Biochemist: The binder covers a mostly helical surface, with an adjoining loop, on an HTH OST-type domain-containing protein.

The target sequence, possibly a single domain, is MQLSEGTGHSESPESATEYLRSAVEASSDDNGWASLSNVGGLIVKRYPDFDARTYGYAKLSKLIRSLDAFELCSSHTQGKQAVLYVREKKHYD

The starting nanobody, numbered sequentially, is DVQLQASGGGSVQAGGSLRLSCVASQNIDDFLLLGWYRQVPGSQRERVALISWDGTKIAGSVEGRFTISRDNAKNSIYLQMNNLKPEDSAVYYCRAGDFRSYWGQGTQVTVSS

Co-folded model of the target and the binder:
């Protein structure tokens, strides 16, 4: 279900793209993958008022999925919770 | 807007050293990332080294040879390049990232065998 397109909240998703690029790059490994929790933690420490809901999304992962600049993948651990990873697409356009 | 000025490139023999400098037009203390990237014509720009608030990252291809550092009082970022090899020849760009990424104009490094 695509509920994010055309939302009228206070900021456009595109305004977050460069900031998210910086946070993903700062958190990423040599292959460009960063855990979503590290990305989120870094953003909140620098910008404590950051909230995906400003851009019309309930969660950071949904905001990131709405942006064409990023790809997400998940992995599973013995803890049964999927861990989300994010990478910029700039290396594979 | 932040302006970044890169310098320190040049020609050097293999095995030599260079130190690149990047001066920002404003305070750099709180950027999410500061870094150096390089590009050979016809290739994508690749990451060489980063400083973030949680430490430094160095590309595996230059690990043990390159070191990134900063001097906040001078609004400057440095790349110390030791034991240079011909494959390190490229234009080197500095970057500062926050809500926007700012890039320096580049400085050419040429390493001859």
């Amino acid at each position: 279900m695509q509920l994010s397109e055309g939302t009228g909240h206070s900021e456009s998703p595109e305004s977050a793209t460069e900031y998210l690029r910086s946070a993903v790059e700062a958190s990423s490994d040599d292959n460009g993958w960063a855990s979503l929790s590290n990305v989120g933690g870094l953003i909140v420490k620098r910008y404590p008022d950051f909230d995906a809901r400003t851009y019309g999304y309930a969660k950071l992962s949904k905001l990131i999925r709405s942006l064409d600049a990023f790809e997400l993948c998940s992995s599973h651990t013995q803890g049964k919770q999927a861990v989300l990873y994010v990478r910029e697409k700039k290396h594979y356009d | 807007d932040v302006q970044l000025q890169a310098s320190g490139g040049g020609s050097v023999q293999a095995g030599g050293s260079l130190r690149l400098s990047c001066v920002a037009s404003q305070n750099i203390d709180d950027f999410l990332l500061l870094g150096w990237y390089r590009q050979v014509p016809g290739s994508q720009r690749e990451r060489v080294a980063l400083i973030s608030w949680d430490g430094t990252k160095i590309a595996g291809s230059v690990e043990g040879r390159f070191t990134i550092s900063r001097d906040n009082a001078k609004n400057s970022i440095y790349l110390q390049m030791n034991n240079l090899k011909p494959e390190d020849s490229a234009v080197y760009y500095c970057r500062a990232g926050d809500f926007r990424s700012y890039w320096g104009q580049g400085t050419q490094v040429t390493v001859s065998s």

What holds them together?

Structural biologist: Every structure and binding outcome here is a computed prediction, not a measurement. The binder's CDR1 leucines cover a patch including target Ser22, Ala26 and Leu42. Its framework Tyr37 and Arg47 engage target Glu25, its CDR2 Trp53 rests on target Leu42 and Lys45, and CDR3 reaches target Tyr19, Arg46 and Tyr47.

Biochemist: The first trial pairs L33F in CDR1 with G97P in CDR3. True or false: it is predicted to bind less tightly than the starting design, our incumbent.

Structural biologist: True. Leu33 sits against target Ser22, Glu25 and Ala26, while Gly97 grazes Ser22. The variant has no reliable pose, so crowding by either ring is only a guess.

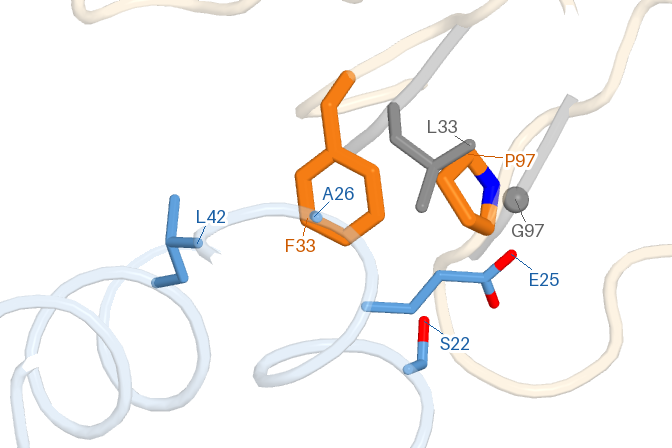
L33F and G97P near target Ser22, Glu25 and Ala26, with old side chains gray, new ones orange and target residues blue. In every panel, a dashed line is a polar contact in that particular model; the text counts only contacts that most of the models share.

Biochemist: Should I prioritize G97E with F99I, both in CDR3?

Structural biologist: No, predicted binding falls sharply. Phe99 lies against target Tyr19 and Tyr47, and glutamate adds charge near target Ser22. Either change could hurt, but the variant's placement is too uncertain to tell.

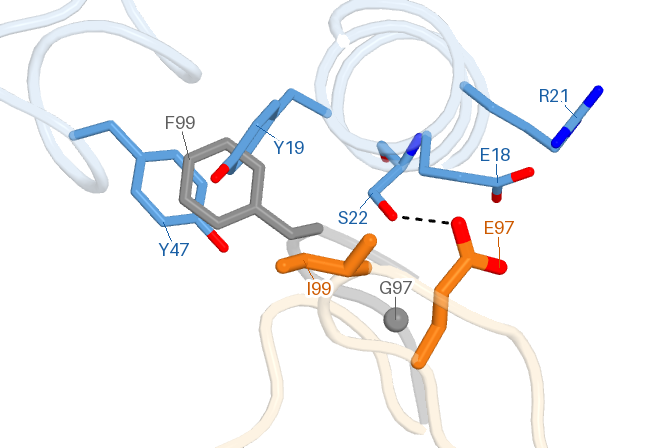
G97E and F99I near target Tyr19, Ser22 and Tyr47.

Biochemist: Is D98P with F99I an improvement or a regression?

Structural biologist: A large predicted regression, with no dependable pose. Asp98 in CDR3 forms a salt bridge with target Arg46 and hydrogen-bonds to target Tyr47 and, through backbone, Ser22. Proline lacks both carboxylate and backbone NH, though F99I may share the blame.

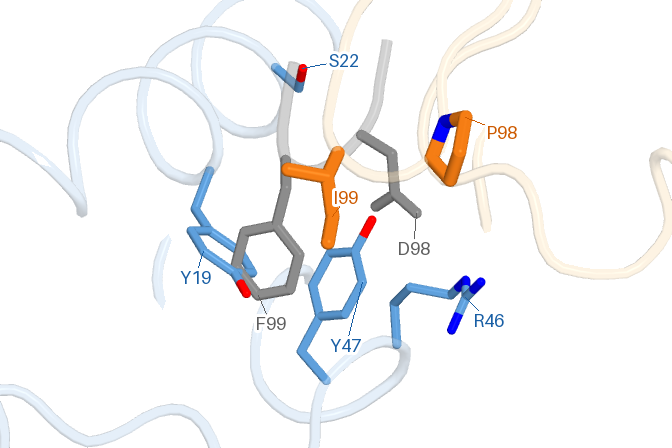
D98P and F99I near target Ser22, Arg46 and Tyr47.

Biochemist: Characterise the binding outcome of L32W in CDR1.

Structural biologist: Essentially unchanged in the prediction, so Leu32 stays. Leucine touches target Ser22, Ala23, Leu42 and Arg46. Tryptophan gives up Ala23 and Leu42 but packs against and hydrogen-bonds to Tyr47, apparently an even trade.

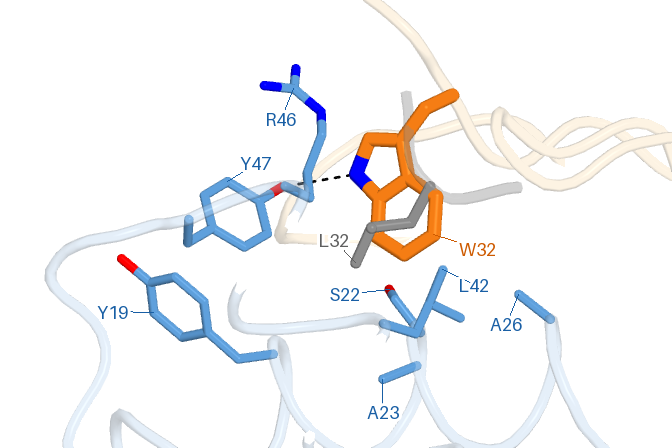
L32W near target Ala23, Leu42 and Tyr47.

Biochemist: How do R95L and S101G, in CDR3, alter recognition?

Structural biologist: Predicted recognition worsens, and the pose becomes uncertain. Arg95 only brushes target Glu25, and Ser101 target Glu18 and Ser22. Such light contacts explain little, though losing a positive charge near glutamate might matter.

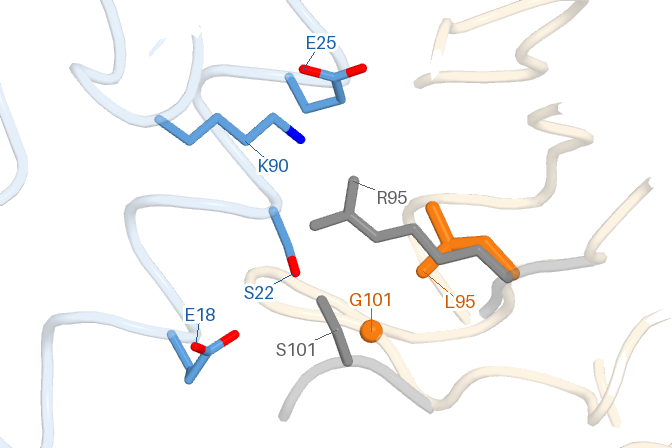
R95L and S101G near target Glu18, Ser22 and Glu25.

Biochemist: True or false: G97P alone is predicted to bind less tightly than the incumbent.

Structural biologist: True, by a wide margin, so proline is harmful even without L33F. No trustworthy pose emerges. Since Gly97 hardly meets target Ser22, the loop may need its small size or backbone freedom.

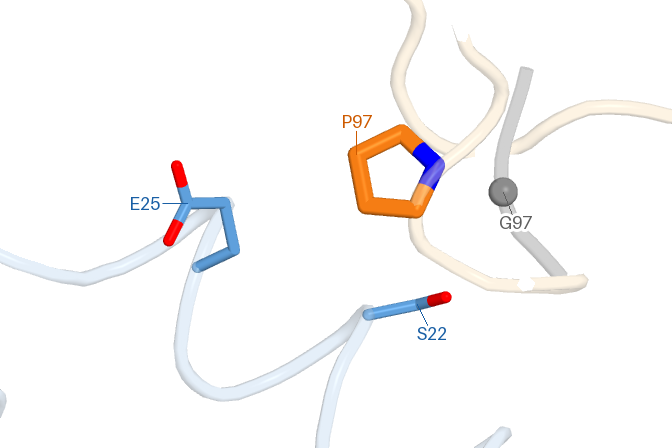
G97P near target Ser22 and Glu25.

Biochemist: Should I prioritize D98V?

Structural biologist: No, expected binding drops steeply and the binder finds no clear placement. Valine cannot pair with target Arg46 or accept a side-chain hydrogen bond from Tyr47, which suggests that Asp98 is an anchor.

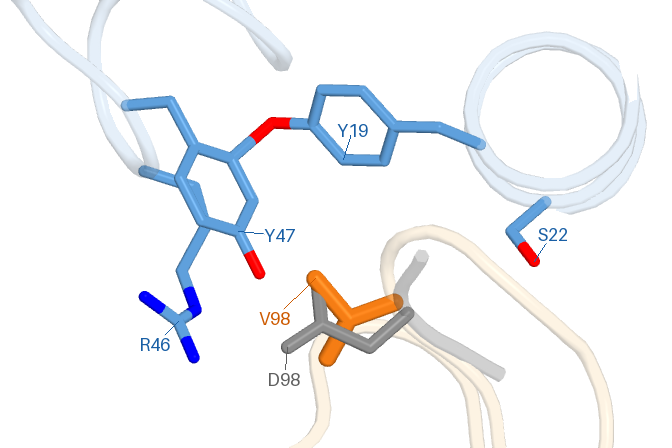
D98V near target Arg46 and Tyr47.

Biochemist: Is L32F with S101K an improvement or a regression?

Structural biologist: A predicted regression, without a reliable pose. Phenylalanine replaces the leucine against target Leu42, and lysine lengthens a side chain near target Glu18. Tryptophan is tolerated at binder position 32, so bulk alone is an unconvincing explanation.

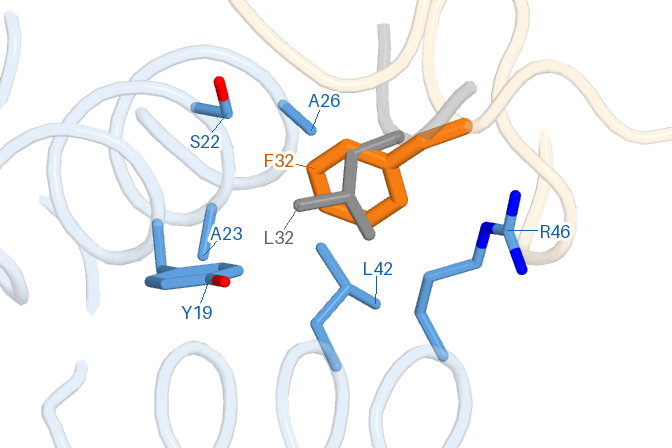
L32F near target Ser22, Leu42 and Arg46.

Biochemist: Characterise the outcome of L50H in CDR2.

Structural biologist: Impaired predicted binding, with the pose in doubt. Leu50 leans on target Glu25, which binder Tyr37 and Arg47 also hold. A flat, polar imidazole may disturb that arrangement.

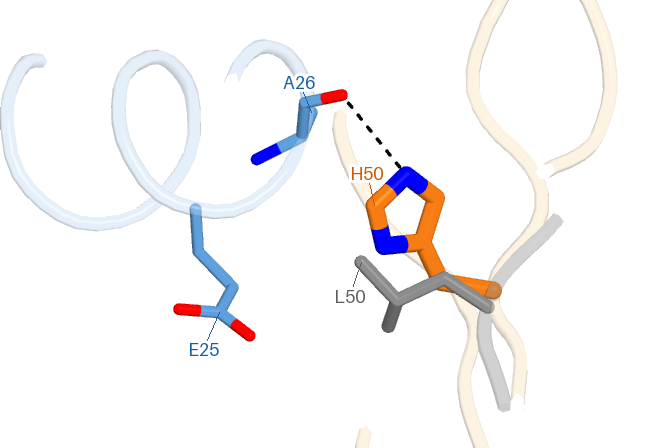
L50H near target Glu25 and Ala26.

Biochemist: How does D54F in CDR2, with F99L, alter recognition?

Structural biologist: Predicted recognition improves, making this the incumbent. Asp54 scarcely reaches target Ala26, whereas Phe54 packs against target Ser27, Asn38 and Leu42. Leu99 keeps target Tyr19 and Tyr47 and adds a backbone hydrogen bond to Tyr19. Covering hydrophobic Leu42 plausibly helps, but neither mutation is tested alone.

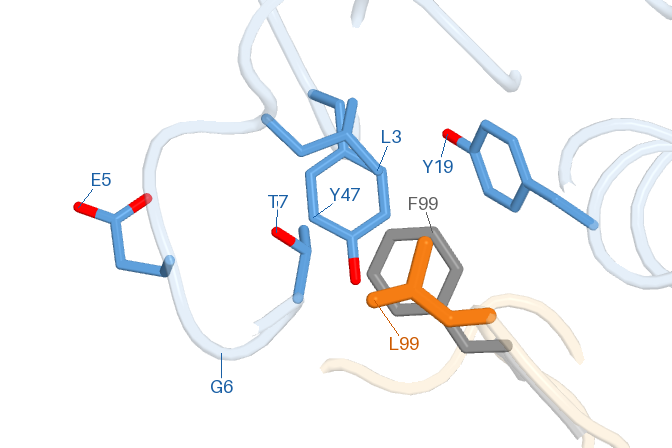
F99L near target Tyr19 and Tyr47.

Biochemist: True or false: L33A is predicted to bind less tightly than the incumbent.

Structural biologist: True, far less tightly, with no convincing pose. A methyl group probably cannot fill the space Leu33 occupies against target Ser22, Glu25 and Ala26.

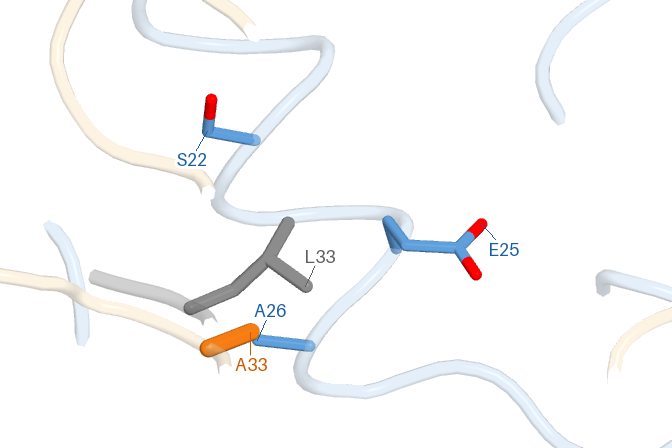
L33A near target Ser22, Glu25 and Ala26.

Biochemist: Should I prioritize S52N in CDR2?

Structural biologist: Yes, predicted binding rises greatly, and it becomes the incumbent. Ser52 hydrogen-bonds to the backbone of target Ala26, while the longer Asn52 rests on target Leu42 instead. Binder Leu50 gains target Ala26, binder Lys57 regains target Ser27, and Phe54 trades target Asn38 for Lys45. CDR2 may settle better, though other contacts are lost and the size of the gain is hard to explain.

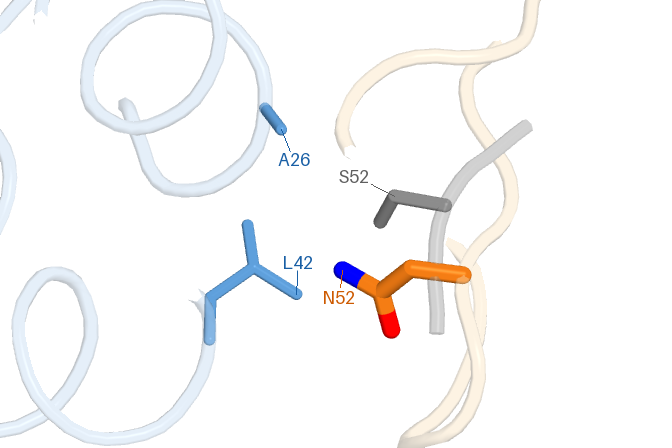
S52N near target Ala26 and Leu42.

Biochemist: Is L32Y with D98Y an improvement or a regression?

Structural biologist: A large predicted regression, and the placement is unresolved. Leu32 now touches target Tyr19, Ser22, Leu42 and Arg46, and tyrosine could fit there differently. Losing Asp98's salt bridge to that arginine is the stronger suspect, given D98V.

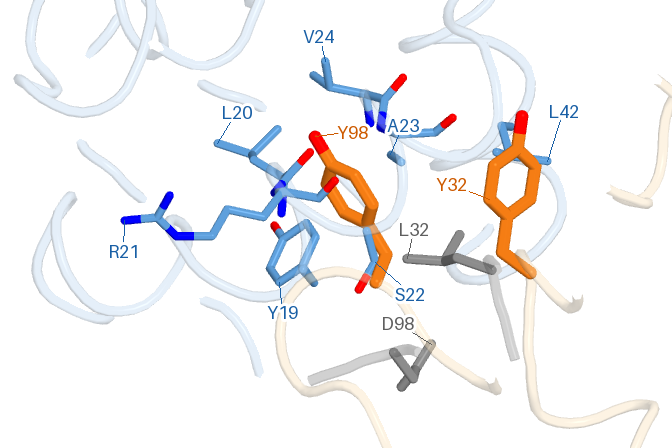
L32Y and D98Y near target Tyr19, Ser22 and Leu42.

Biochemist: Characterise the outcome of G55Q in CDR2 with L99Y.

Structural biologist: Improved predicted binding, and both mutations join the incumbent. Gly55 has no lasting contact, while Gln55 skims target Asn38. Leu99 packs against target Tyr19, whereas Tyr99 only brushes it and Glu18. Binder Lys57 gains a hydrogen bond to the backbone of target Ser27, which may help, but neither mutation's own contacts explain the gain.

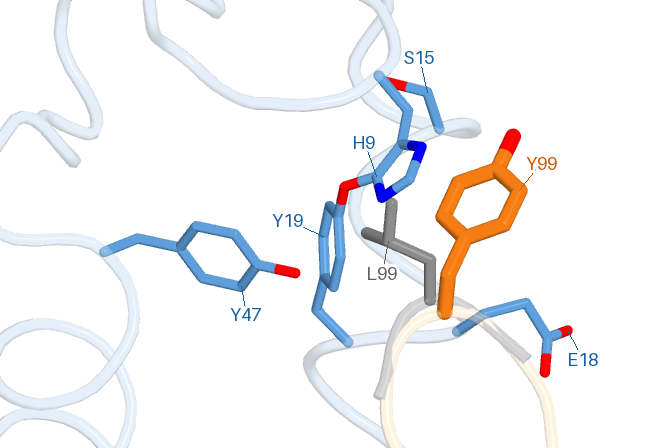
L99Y near target Glu18, Tyr19 and Tyr47.

Biochemist: How do L33M and D98Y alter recognition?

Structural biologist: Predicted recognition worsens greatly, leaving no credible pose. Methionine replaces the branched leucine against target Ala26, and tyrosine again removes the charge facing target Arg46. Both positions have been sensitive alone, so either could be responsible.

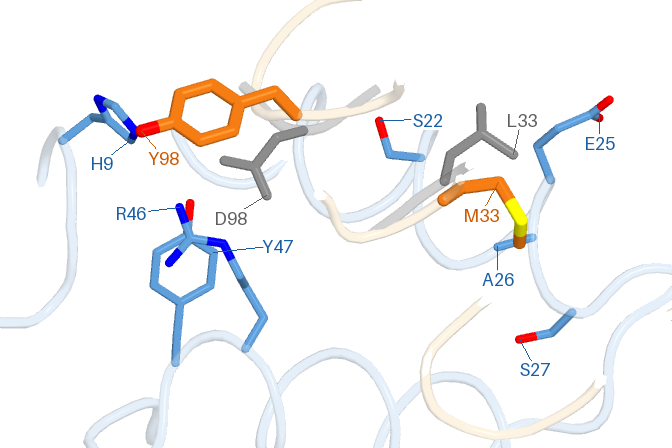
L33M and D98Y near target Ala26, Arg46 and Tyr47.

Biochemist: True or false: L32S with Y99L is predicted to bind less tightly than the incumbent.

Structural biologist: True, much less tightly. Leu32's packing shrinks to Ser32's glancing contact with target Ser22, Ala26 and Leu42, although Leu99 packs against target Glu18, Tyr19 and Tyr47. Lost hydrophobic cover is a likely cause, but the pair is not separated.

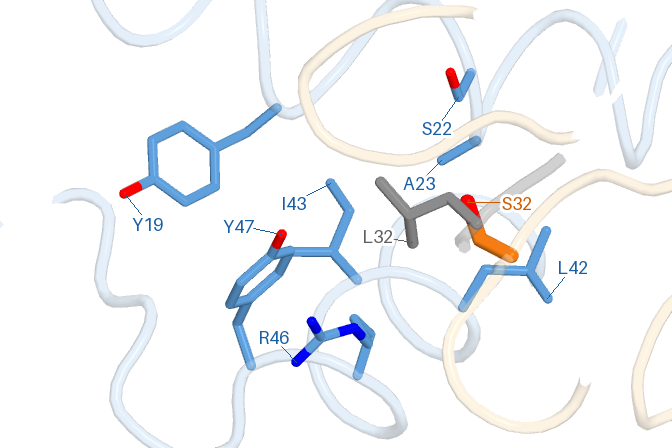
L32S near target Ser22, Leu42 and Arg46.

Biochemist: Should I prioritize R95S with Y99L?

Structural biologist: No, predicted binding falls a long way. Ser95 loses arginine's light touch on target Glu25, and Leu99 packs against target Glu18 and Tyr19. Binder Leu32 slips from target Tyr19 and Leu42 toward Ala23. Arg95 may support the interface indirectly, though Y99L could also contribute.

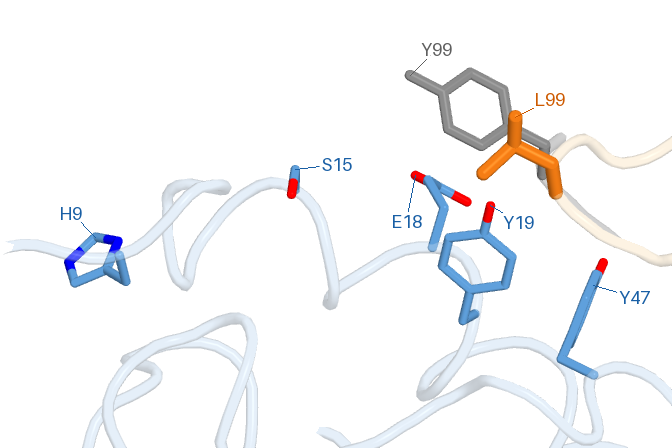
Y99L near target Glu18, Tyr19 and Tyr47.

Biochemist: Which design is best overall?

Structural biologist: The one carrying S52N, D54F, G55Q and F99Y. It is predicted to bind far better than the start, with a confidently modelled interface.

Its sequence is DVQLQASGGGSVQAGGSLRLSCVASQNIDDFLLLGWYRQVPGSQRERVALINWFQTKIAGSVEGRFTISRDNAKNSIYLQMNNLKPEDSAVYYCRAGDYRSYWGQGTQVTVSS

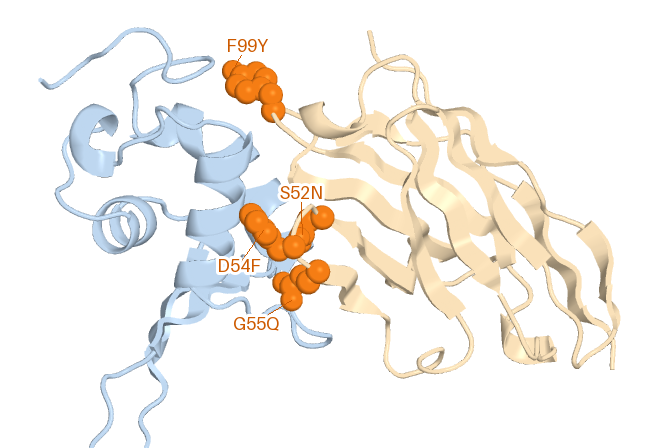
The final complex, with target pale blue, binder pale orange and side chains that differ from the start as orange spheres.

Biochemist: So what does this target want from a binder?

Structural biologist: The predictions favor aspartate at binder position 98, facing target Arg46 and Tyr47, and leucines at 33 and 50 against target Glu25 and Ala26. Binder Tyr37 and Arg47 supply polar partners for Glu25, though neither is varied. Position 32 suits leucine, with tryptophan on par in the starting design.

Around target Leu42 and Lys45, they favor Asn52 alongside aromatic Trp53 and Phe54. Asn52 is the only gain traced to a single mutation, while Phe54, Gln55 and Tyr99 each arrive in a pair.

They argue against removing Asp98's charge, shrinking Leu33, or putting histidine at 50 or proline at 97. Keeping Arg95 also looks prudent, although that evidence comes only from paired mutations.